The target is an ester cyclase from an unclassified Kocuria; the sequence shown may be a single domain of it.

Target sequence: MSTQEQDAAGPSGEGEETCRRLIKEWNAAYNARDAEKFASCYAQDAVVTDPVSSEPLRGRKAVQQDVAAFLEALPDTSAELQEVLVDGSTVATRVLITGTQTGPMPTPSGPIPPTGRPVKVPMGVFSRFGSDSKIIEEYRYYDLAGMAEQLGGE

Starting minibinder sequence: SEEIEEVEEAEEAVEEAREEAFEELEAVVASGDDGERARELRSDLVLKILLFPFETSALRRRRRRLEAQQ

Predicted complex (target, then binder):
């Protein structure tokens, strides 16, 4: 007899309902501009990969600092959930991020001065939940060059 | 070694380019110019700034490989 490694034969109703609820909380915290609550969706030792950096964000504090800086850079930002797919403990999300850059935007190279330009960035997000119902691993995907063009006014 | 020195020179060139890009971006933003050329320049500079960490990461990996060959 073999142990099933990671896959169930089909979706788990209760576990997947929980993941859908958690992603809605994640999205609601962003739209409420609550960086601490947003970060509380992540495990203490979560690892987040984002196209803006060659190095991942490591840990809940780093996630909180990162989202807090982004919320300050784009005070009117919002995130619209467009699609949520759940398979076991993995959630794939399509989300549309909008906002206007009226504050400095920190990057690994230094802060980009406020350009005053609007951005509209479709983003794909893969989040893996651990046994404590927190995100332990996350991968973000979006068009970084397209975002840069919008920030400059193109 | 000569190869390590080449990496060090490349790292310095990237840092100089980063400083120049920020100085130029800050000047264009401060000018308030919103003509087509200014928008294109801002877009190009923002993208350049976002990409520098990937250039330095690639150079750092190359340095580690060269140092491991000692």
């Amino acid at each position: 007899m073999s142990t099933q490694e990671q896959d169930a034969a089909g979706p788990s109703g209760e576990g997947e309902e929980t993941c859908r609820r958690l992603i809605k909380e994640w999205n609601a915290a962003y739209n409420a501009r609550d960086a601490e609550k947003f970060a509380s969706c992540y495990a203490q030792d979560a690892v987040v990969t984002d196209p803006v950096s060659s190095e991942p964000l490591r840990g809940r504090k780093a996630v909180q600092q990162d989202v807090a800086a982004f919320l300050e850079a784009l005070p009117d930002t919002s995130a619209e959930l467009q699609e949520v797919l759940v398979d076991g403990s993995t959630v794939a999300t399509r989300v549309l991020i909008t906002g206007t850059q009226t504050g400095p935007m920190p990057t690994p190279s230094g802060p980009i001065p406020p350009t005053g330009r609007p951005v509209k960035v479709p983003m794909g997000v893969f989040s893996r939940f651990g046994s404590d119902s927190k995100i332990i691993e996350e991968y973000r995907y979006y068009d970084l060059a397209g975002m840069a063009e919008q920030l400059g006014g193109e | 070694s000569e190869e390590i020195e080449e990496v060090e020179e490349a790292e310095e060139a990237v840092e100089e380019a980063r400083e120049e890009a920020f100085e130029e971006l800050e000047a264009v933003v401060a000018s308030g110019d919103d003509g087509e050329r200014a928008r294109e320049l801002r877009s190009d500079l923002v993208l350049k700034i976002l990409l520098f960490p990937f250039e330095t990461s690639a150079l750092r990996r190359r340095r580690r490989r060269l140092e491991a060959q000692q």

All structures and binding changes described here are computational predictions, not laboratory measurements.

## Mutant 1: position 52

The binder edit F52->Y is predicted to be strongly deleterious relative to the starting design, which serves as the reference until a mutant outranks it. F52 lies in the binder's second helix and only grazes target S109, as does the tyrosine. The edit adds just a hydroxyl, and the contacts do not explain its large cost.

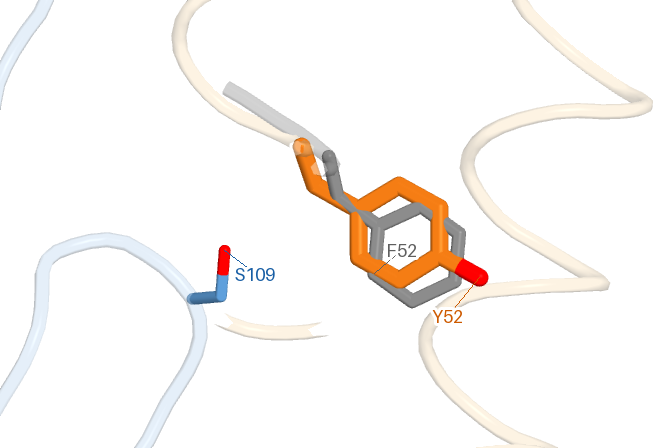
Binder edit F52->Y beside target S109, with the old side chain in gray, the new one in orange and target residues in blue. Each close-up shows one of several predicted models, with close polar atoms joined by dashes; only those that persist from model to model count as bonds in the text.

## Mutant 2: positions 42, 50 and 53

With R42->E, L50->F and P53->W, all in helix 2, the modelled interaction gets much weaker, and the binder cannot be placed reliably. In the reference, R42 hydrogen bonds to the backbone of target G152, L50 rests against target T107, I112 and L144, and P53 meets target P108 and S109. Glutamate could relieve the like-charge pairing of R42 with target R117, but it cannot donate the hydrogen bond, and the two aromatic rings may crowd their sites. The three effects cannot be separated.

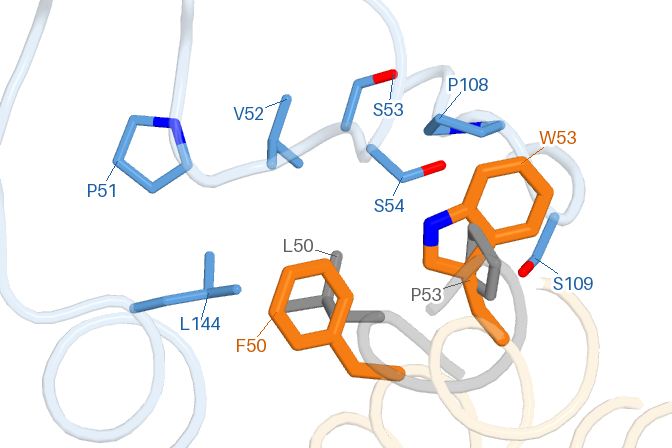
Binder edits L50->F and P53->W, superposed on the reference pose, near target V52, P108, S109 and L144.

## Mutant 3: positions 22, 26 and 34

The combination F22->L, E26->T and D34->N is predicted to be neutral, and the reference is retained. In helix 1, F22 covers target S109, G110 and P111, whereas leucine reaches only G110. Residue 26 stays at the fringe of target P113. In the binder's loop, asparagine gives up the salt bridge from D34 to target R117. Elsewhere, binder S57 gains a hydrogen bond to target E55, while binder L50 and P53 lose contact with target T107 and S109, respectively. The ring and the salt bridge appear dispensable here, although gains may offset losses.

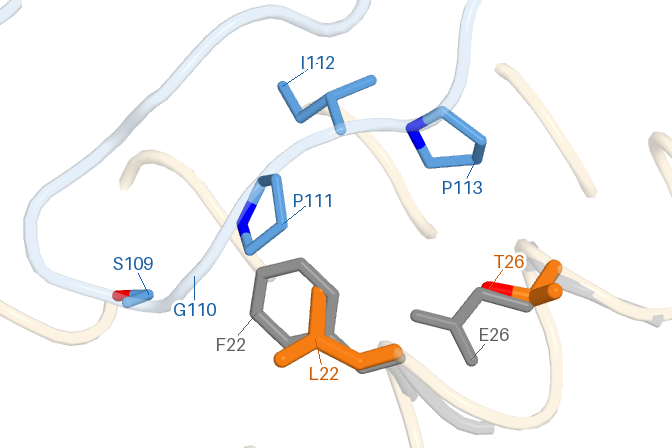
Binder edits F22->L and E26->T along target residues S109 to P113.

## Mutant 4: positions 43, 50 and 52

The mutant carrying S43->R, L50->F and F52->A ranks far lower than the reference and has no dependable binding pose. The small S43 sits against target E149 and E154 and hydrogen bonds to the E149 backbone. Arginine would complement those acids in charge but may not fit the space. L50 is again enlarged and the ring of F52 is removed, so any of the three edits could be responsible.

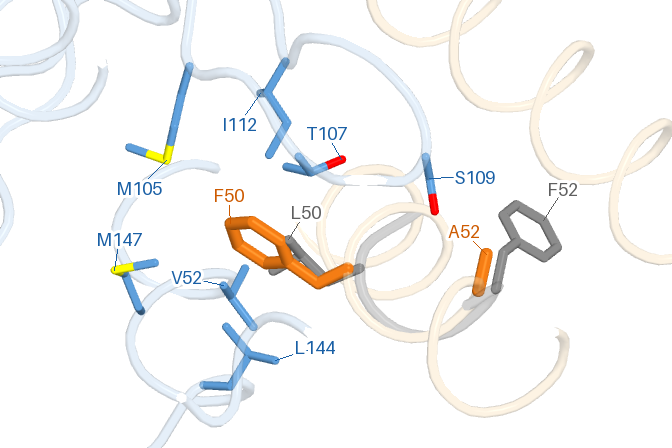
Binder edits L50->F and F52->A near target T107, S109, I112 and L144.

## Mutant 5: position 53

On its own, P53->S is computed to be highly unfavorable. The proline lies against target P108 and S109, whereas the serine mutant yields no trustworthy pose. Proline offers a compact nonpolar ring and restricts the backbone, so the loss may reflect poorer packing, a change in the local shape of helix 2, or both.

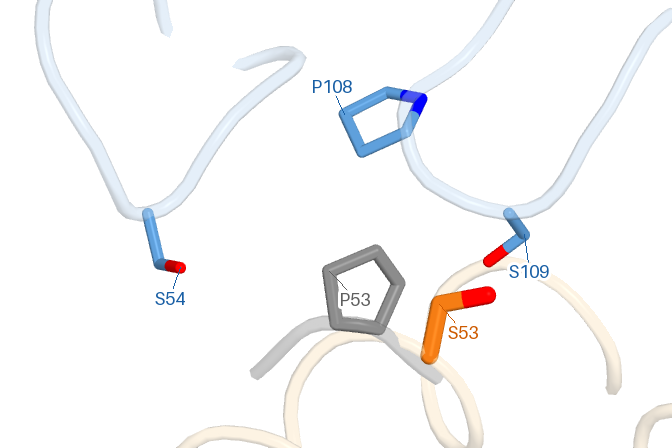
Binder edit P53->S, superposed on the reference pose, near target S54, P108 and S109.

## Mutant 6: positions 40, 43 and 54

Together, E40->A, S43->H and F54->M are markedly inferior by the score, and the binder's placement becomes uncertain. Alanine removes an acid close to target E154, which should ease repulsion. However, histidine puts bulk where S43 approaches target E149, and flexible methionine replaces the F54 ring that lies along target V52, S53 and S54. Either of these could outweigh the charge relief, but neither is isolated.

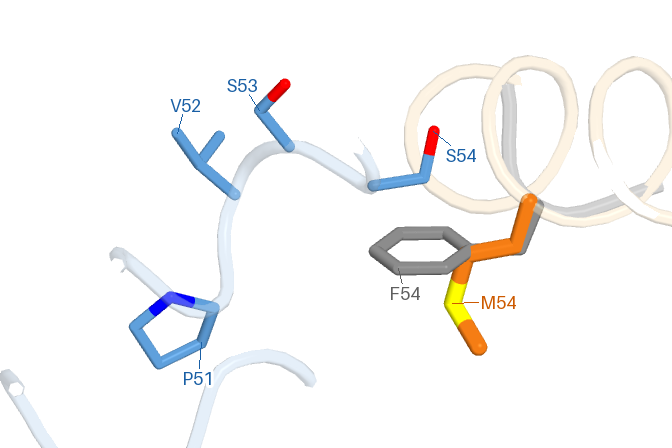
Binder edit F54->M, superposed on the reference pose, beside target residues P51 to S54.

## Mutant 7: positions 29, 42 and 54

The edits V29->A, R42->Q and F54->L are jointly predicted to be very deleterious, and no reliable complex emerges. In the reference, V29 contacts target P113, R42 reaches the target G152 backbone, and F54 covers the target loop from V52 to S54. Each replacement is smaller, so the mutant may lose contact in three places at once.

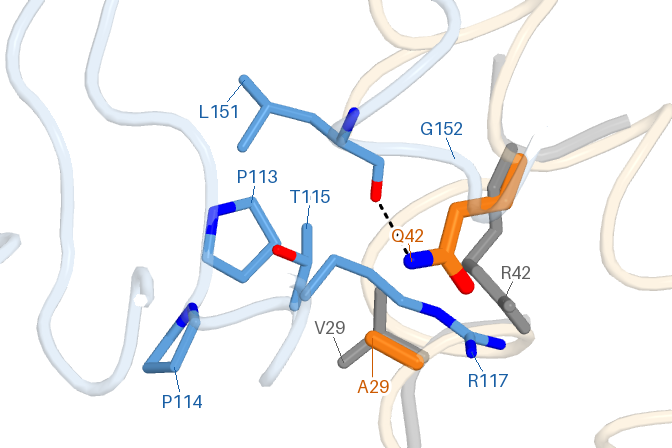
Binder edits R42->Q and V29->A near target P113, R117, L151 and G152.

## Mutant 8: positions 29, 42 and 49

When V29->T, R42->Y and I49->V are combined, the modelled interaction gets far weaker. Threonine still touches target P113, and valine keeps the backbone hydrogen bond from residue 49 to target S109. Tyrosine trades the bond to target G152 for one to the P113 backbone and lies against target T115, L151 and G152.

Binder R39 loses its hydrogen bond to target G153 and now sits near the like-charged target R117. Binder L47 loses contact with target A148, whose backbone gains a bond from binder S43. This rearrangement may be costly, but it cannot be assigned to one edit.

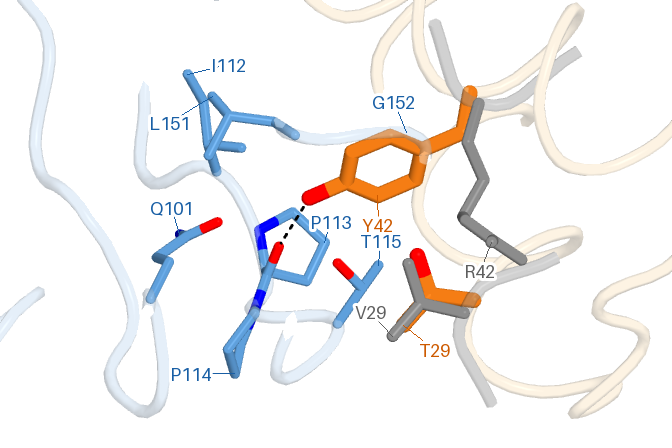
Binder edits R42->Y and V29->T near target P113, T115, L151 and G152.

## Mutant 9: position 49

The single edit I49->G ranks far below the reference and leaves the pose unresolved. I49 hydrogen bonds to target S109 through its backbone, which glycine could also do in principle. Glycine, however, has no side chain and favors helices poorly, so it may loosen the segment that presents this bond.

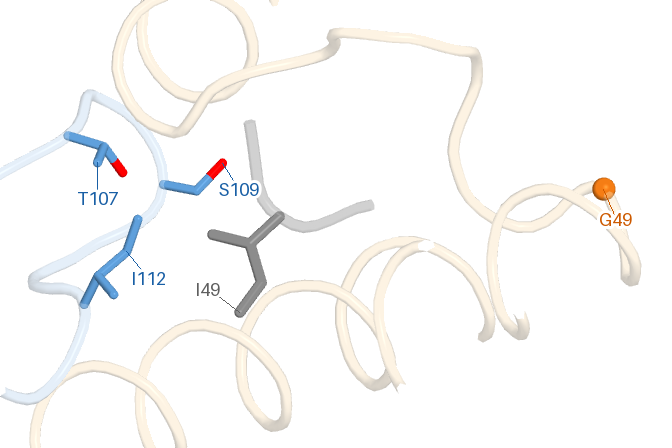
Binder edit I49->G, superposed on the reference pose, near target T107, S109 and I112.

## Mutant 10: positions 26, 40 and 46

The set E26->Y, E40->K and V46->I is predicted to be beneficial, and this mutant becomes the reference. Where E26 hardly reached target P113, tyrosine lies against it and hydrogen bonds to the backbone of target P111. Aromatic rings generally pair well with proline. Lysine replaces a like charge near target E154 with an opposite one and makes contact with that residue. Isoleucine keeps the partners of V46, target I112, A148 and L151, and its extra carbon may fill this nonpolar site better. All three edits are chemically plausible contributors, and the credit belongs to the set.

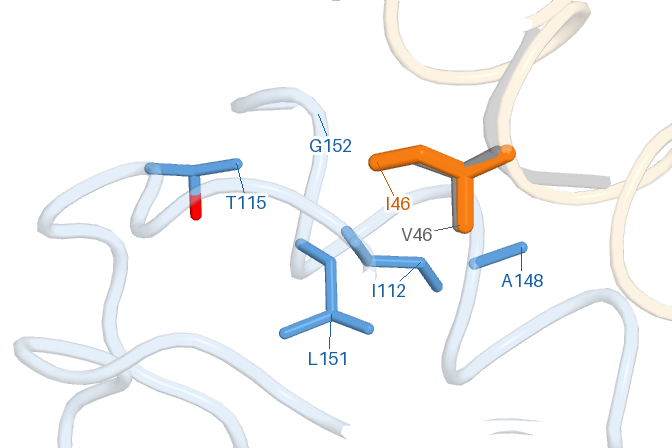
Binder edit V46->I among target I112, A148 and L151.

## Mutant 11: positions 22, 39 and 57

Against the new reference, F22->P, R39->Y and S57->D are computed to be strongly unfavorable, and the model finds no convincing pose. F22 normally covers target S109 to P111, R39 touches target G153, and S57 lies at the edge of target S54 and E55. Since leucine was tolerated at position 22 in mutant 3, proline may act by distorting helix 1. Aspartate could also repel target E55, and tyrosine removes a positive charge near the target's acidic C terminus. The individual costs are unknown.

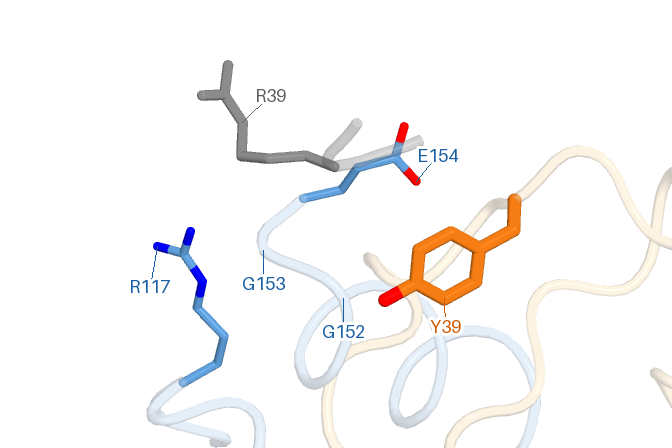
Binder edit R39->Y, superposed on the reference pose, near target R117, G153 and E154.

## Mutant 12: position 49

With I49->S, the modelled interaction gets weaker. The backbone hydrogen bond to target S109 survives, but neighboring binder L50 loses contact with target T107. Together with the glycine result, this suggests that the isoleucine side chain helps position this part of helix 2. Valine, tried only alongside other edits, also kept the bond in a lower-ranking mutant.

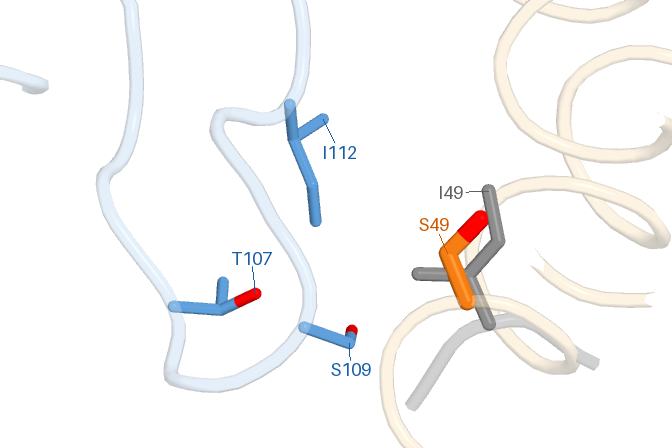
Binder edit I49->S near target T107, S109 and I112.

## Mutant 13: position 50

The edit L50->N is far inferior by the score, with no well-defined pose. Asparagine is close to leucine in size but brings a polar amide to the largely nonpolar surface of target T107, I112 and L144, where it probably lacks hydrogen-bonding partners. Both mutants with phenylalanine here also fared poorly, suggesting that shape matters too, although each carried other edits.

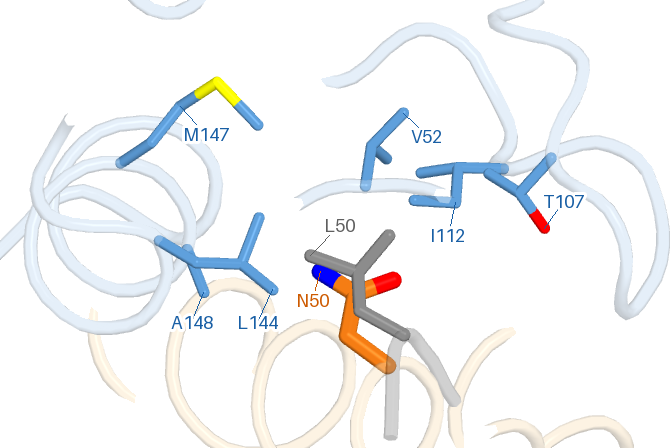
Binder edit L50->N, superposed on the reference pose, among target T107, I112 and L144.

## Mutant 14: position 54

F54->H ranks higher than the reference and is carried forward. Histidine gives up the phenylalanine's contacts with target V52 and S53, keeps the one with target S54, and hydrogen bonds to the backbone of target P51. The backbone of binder P53 also gains a hydrogen bond to target S54. A polar ring appears to suit this serine-containing loop and its accessible backbone. Methionine and leucine, tried earlier in combinations, cannot make the side-chain bond.

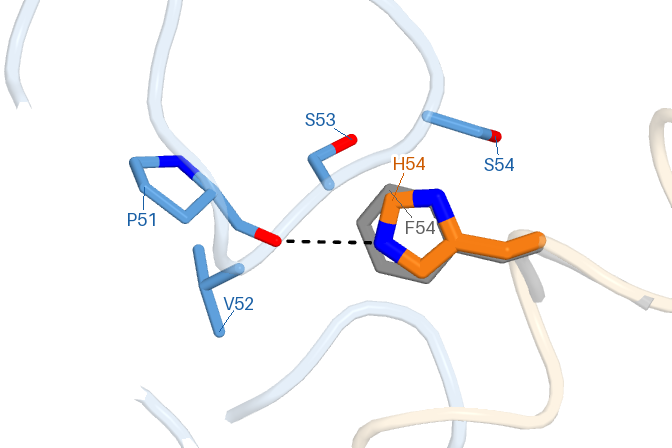
Binder edit F54->H beside target residues P51 to S54.

## Mutant 15: positions 23, 37 and 57

The edits E23->S, R37->S and S57->T are predicted to be neutral and are not kept. Binder positions 23 and 37 make no persistent contact with the target before or after. Threonine touches and hydrogen bonds to target S54, which S57 only skirted, and binder R61 gains a salt bridge with target E55. These peripheral polar contacts may add little in competition with water, or the two new serines may offset them.

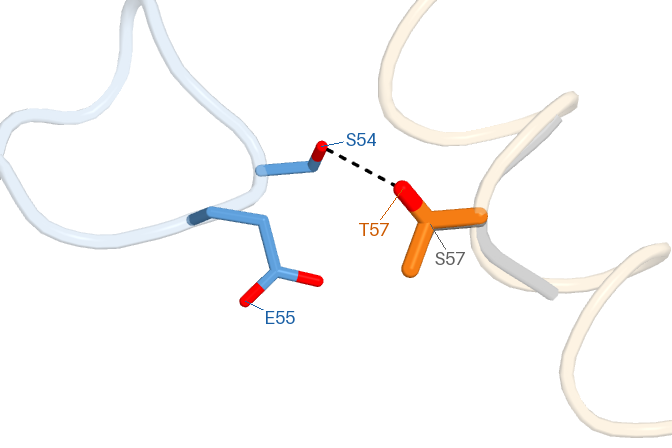
Binder edit S57->T next to target S54 and E55.

## Mutant 16: position 46

I46->Y is computed to be unfavorable, and the reference stands. Tyrosine retains target I112, A148 and L151, extends to target T115 and hydrogen bonds to target Q101. Binder F22 and I49 also gain contact with target I112. However, binder I49 loses its backbone bond to target S109, and binder L50 loses target T107. The large ring probably displaces neighboring contacts that matter more than those it adds.

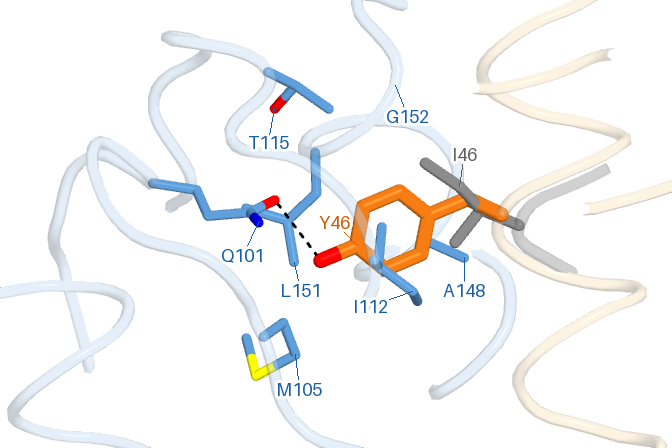
Binder edit I46->Y among target Q101, I112, T115, A148 and L151.

## Final design and target preferences

The best design is mutant 14, which carries E26->Y, E40->K, V46->I and F54->H. It ranks far higher than the starting design, and its interface is predicted with confidence.

Final sequence: SEEIEEVEEAEEAVEEAREEAFEELYAVVASGDDGERARKLRSDLILKILLFPHETSALRRRRRRLEAQQ

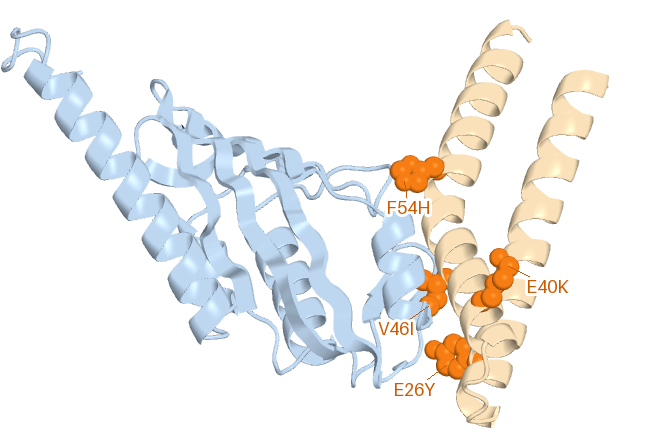
The final complex, with the target in pale blue, the binder in pale orange and side chains that differ from the start as orange spheres.

The predictions favor a central patch of medium-sized aliphatic side chains. Binder I46, L47 and L50 cover target I112 and the helix spanning L144 to L151. Tyrosine at 46 and asparagine at 50 are each disfavored alone. Binder I49 and P53 hold the target segment around P108 and S109, and small polar replacements at either position, or glycine at 49, weaken predicted binding. F52 is best left unchanged despite its slight contact.

Around this patch, the predictions favor rings that also hydrogen bond to the target backbone: histidine at binder position 54 for target P51 and, as part of a three-edit set, tyrosine at 26 for target P111. The same set places lysine at 40 beside target E154. Binder R18 bonds to target S109, while F22, L25 and V29 line the stretch from there to target P113. Retaining binder R42 and the small S43, which bond to the backbones of target G152 and E149, is prudent, although they were only changed in combinations. Designs should avoid helix-disrupting residues within the contact segments and added bulk that dislodges binder I49 and L50 from target S109 and T107.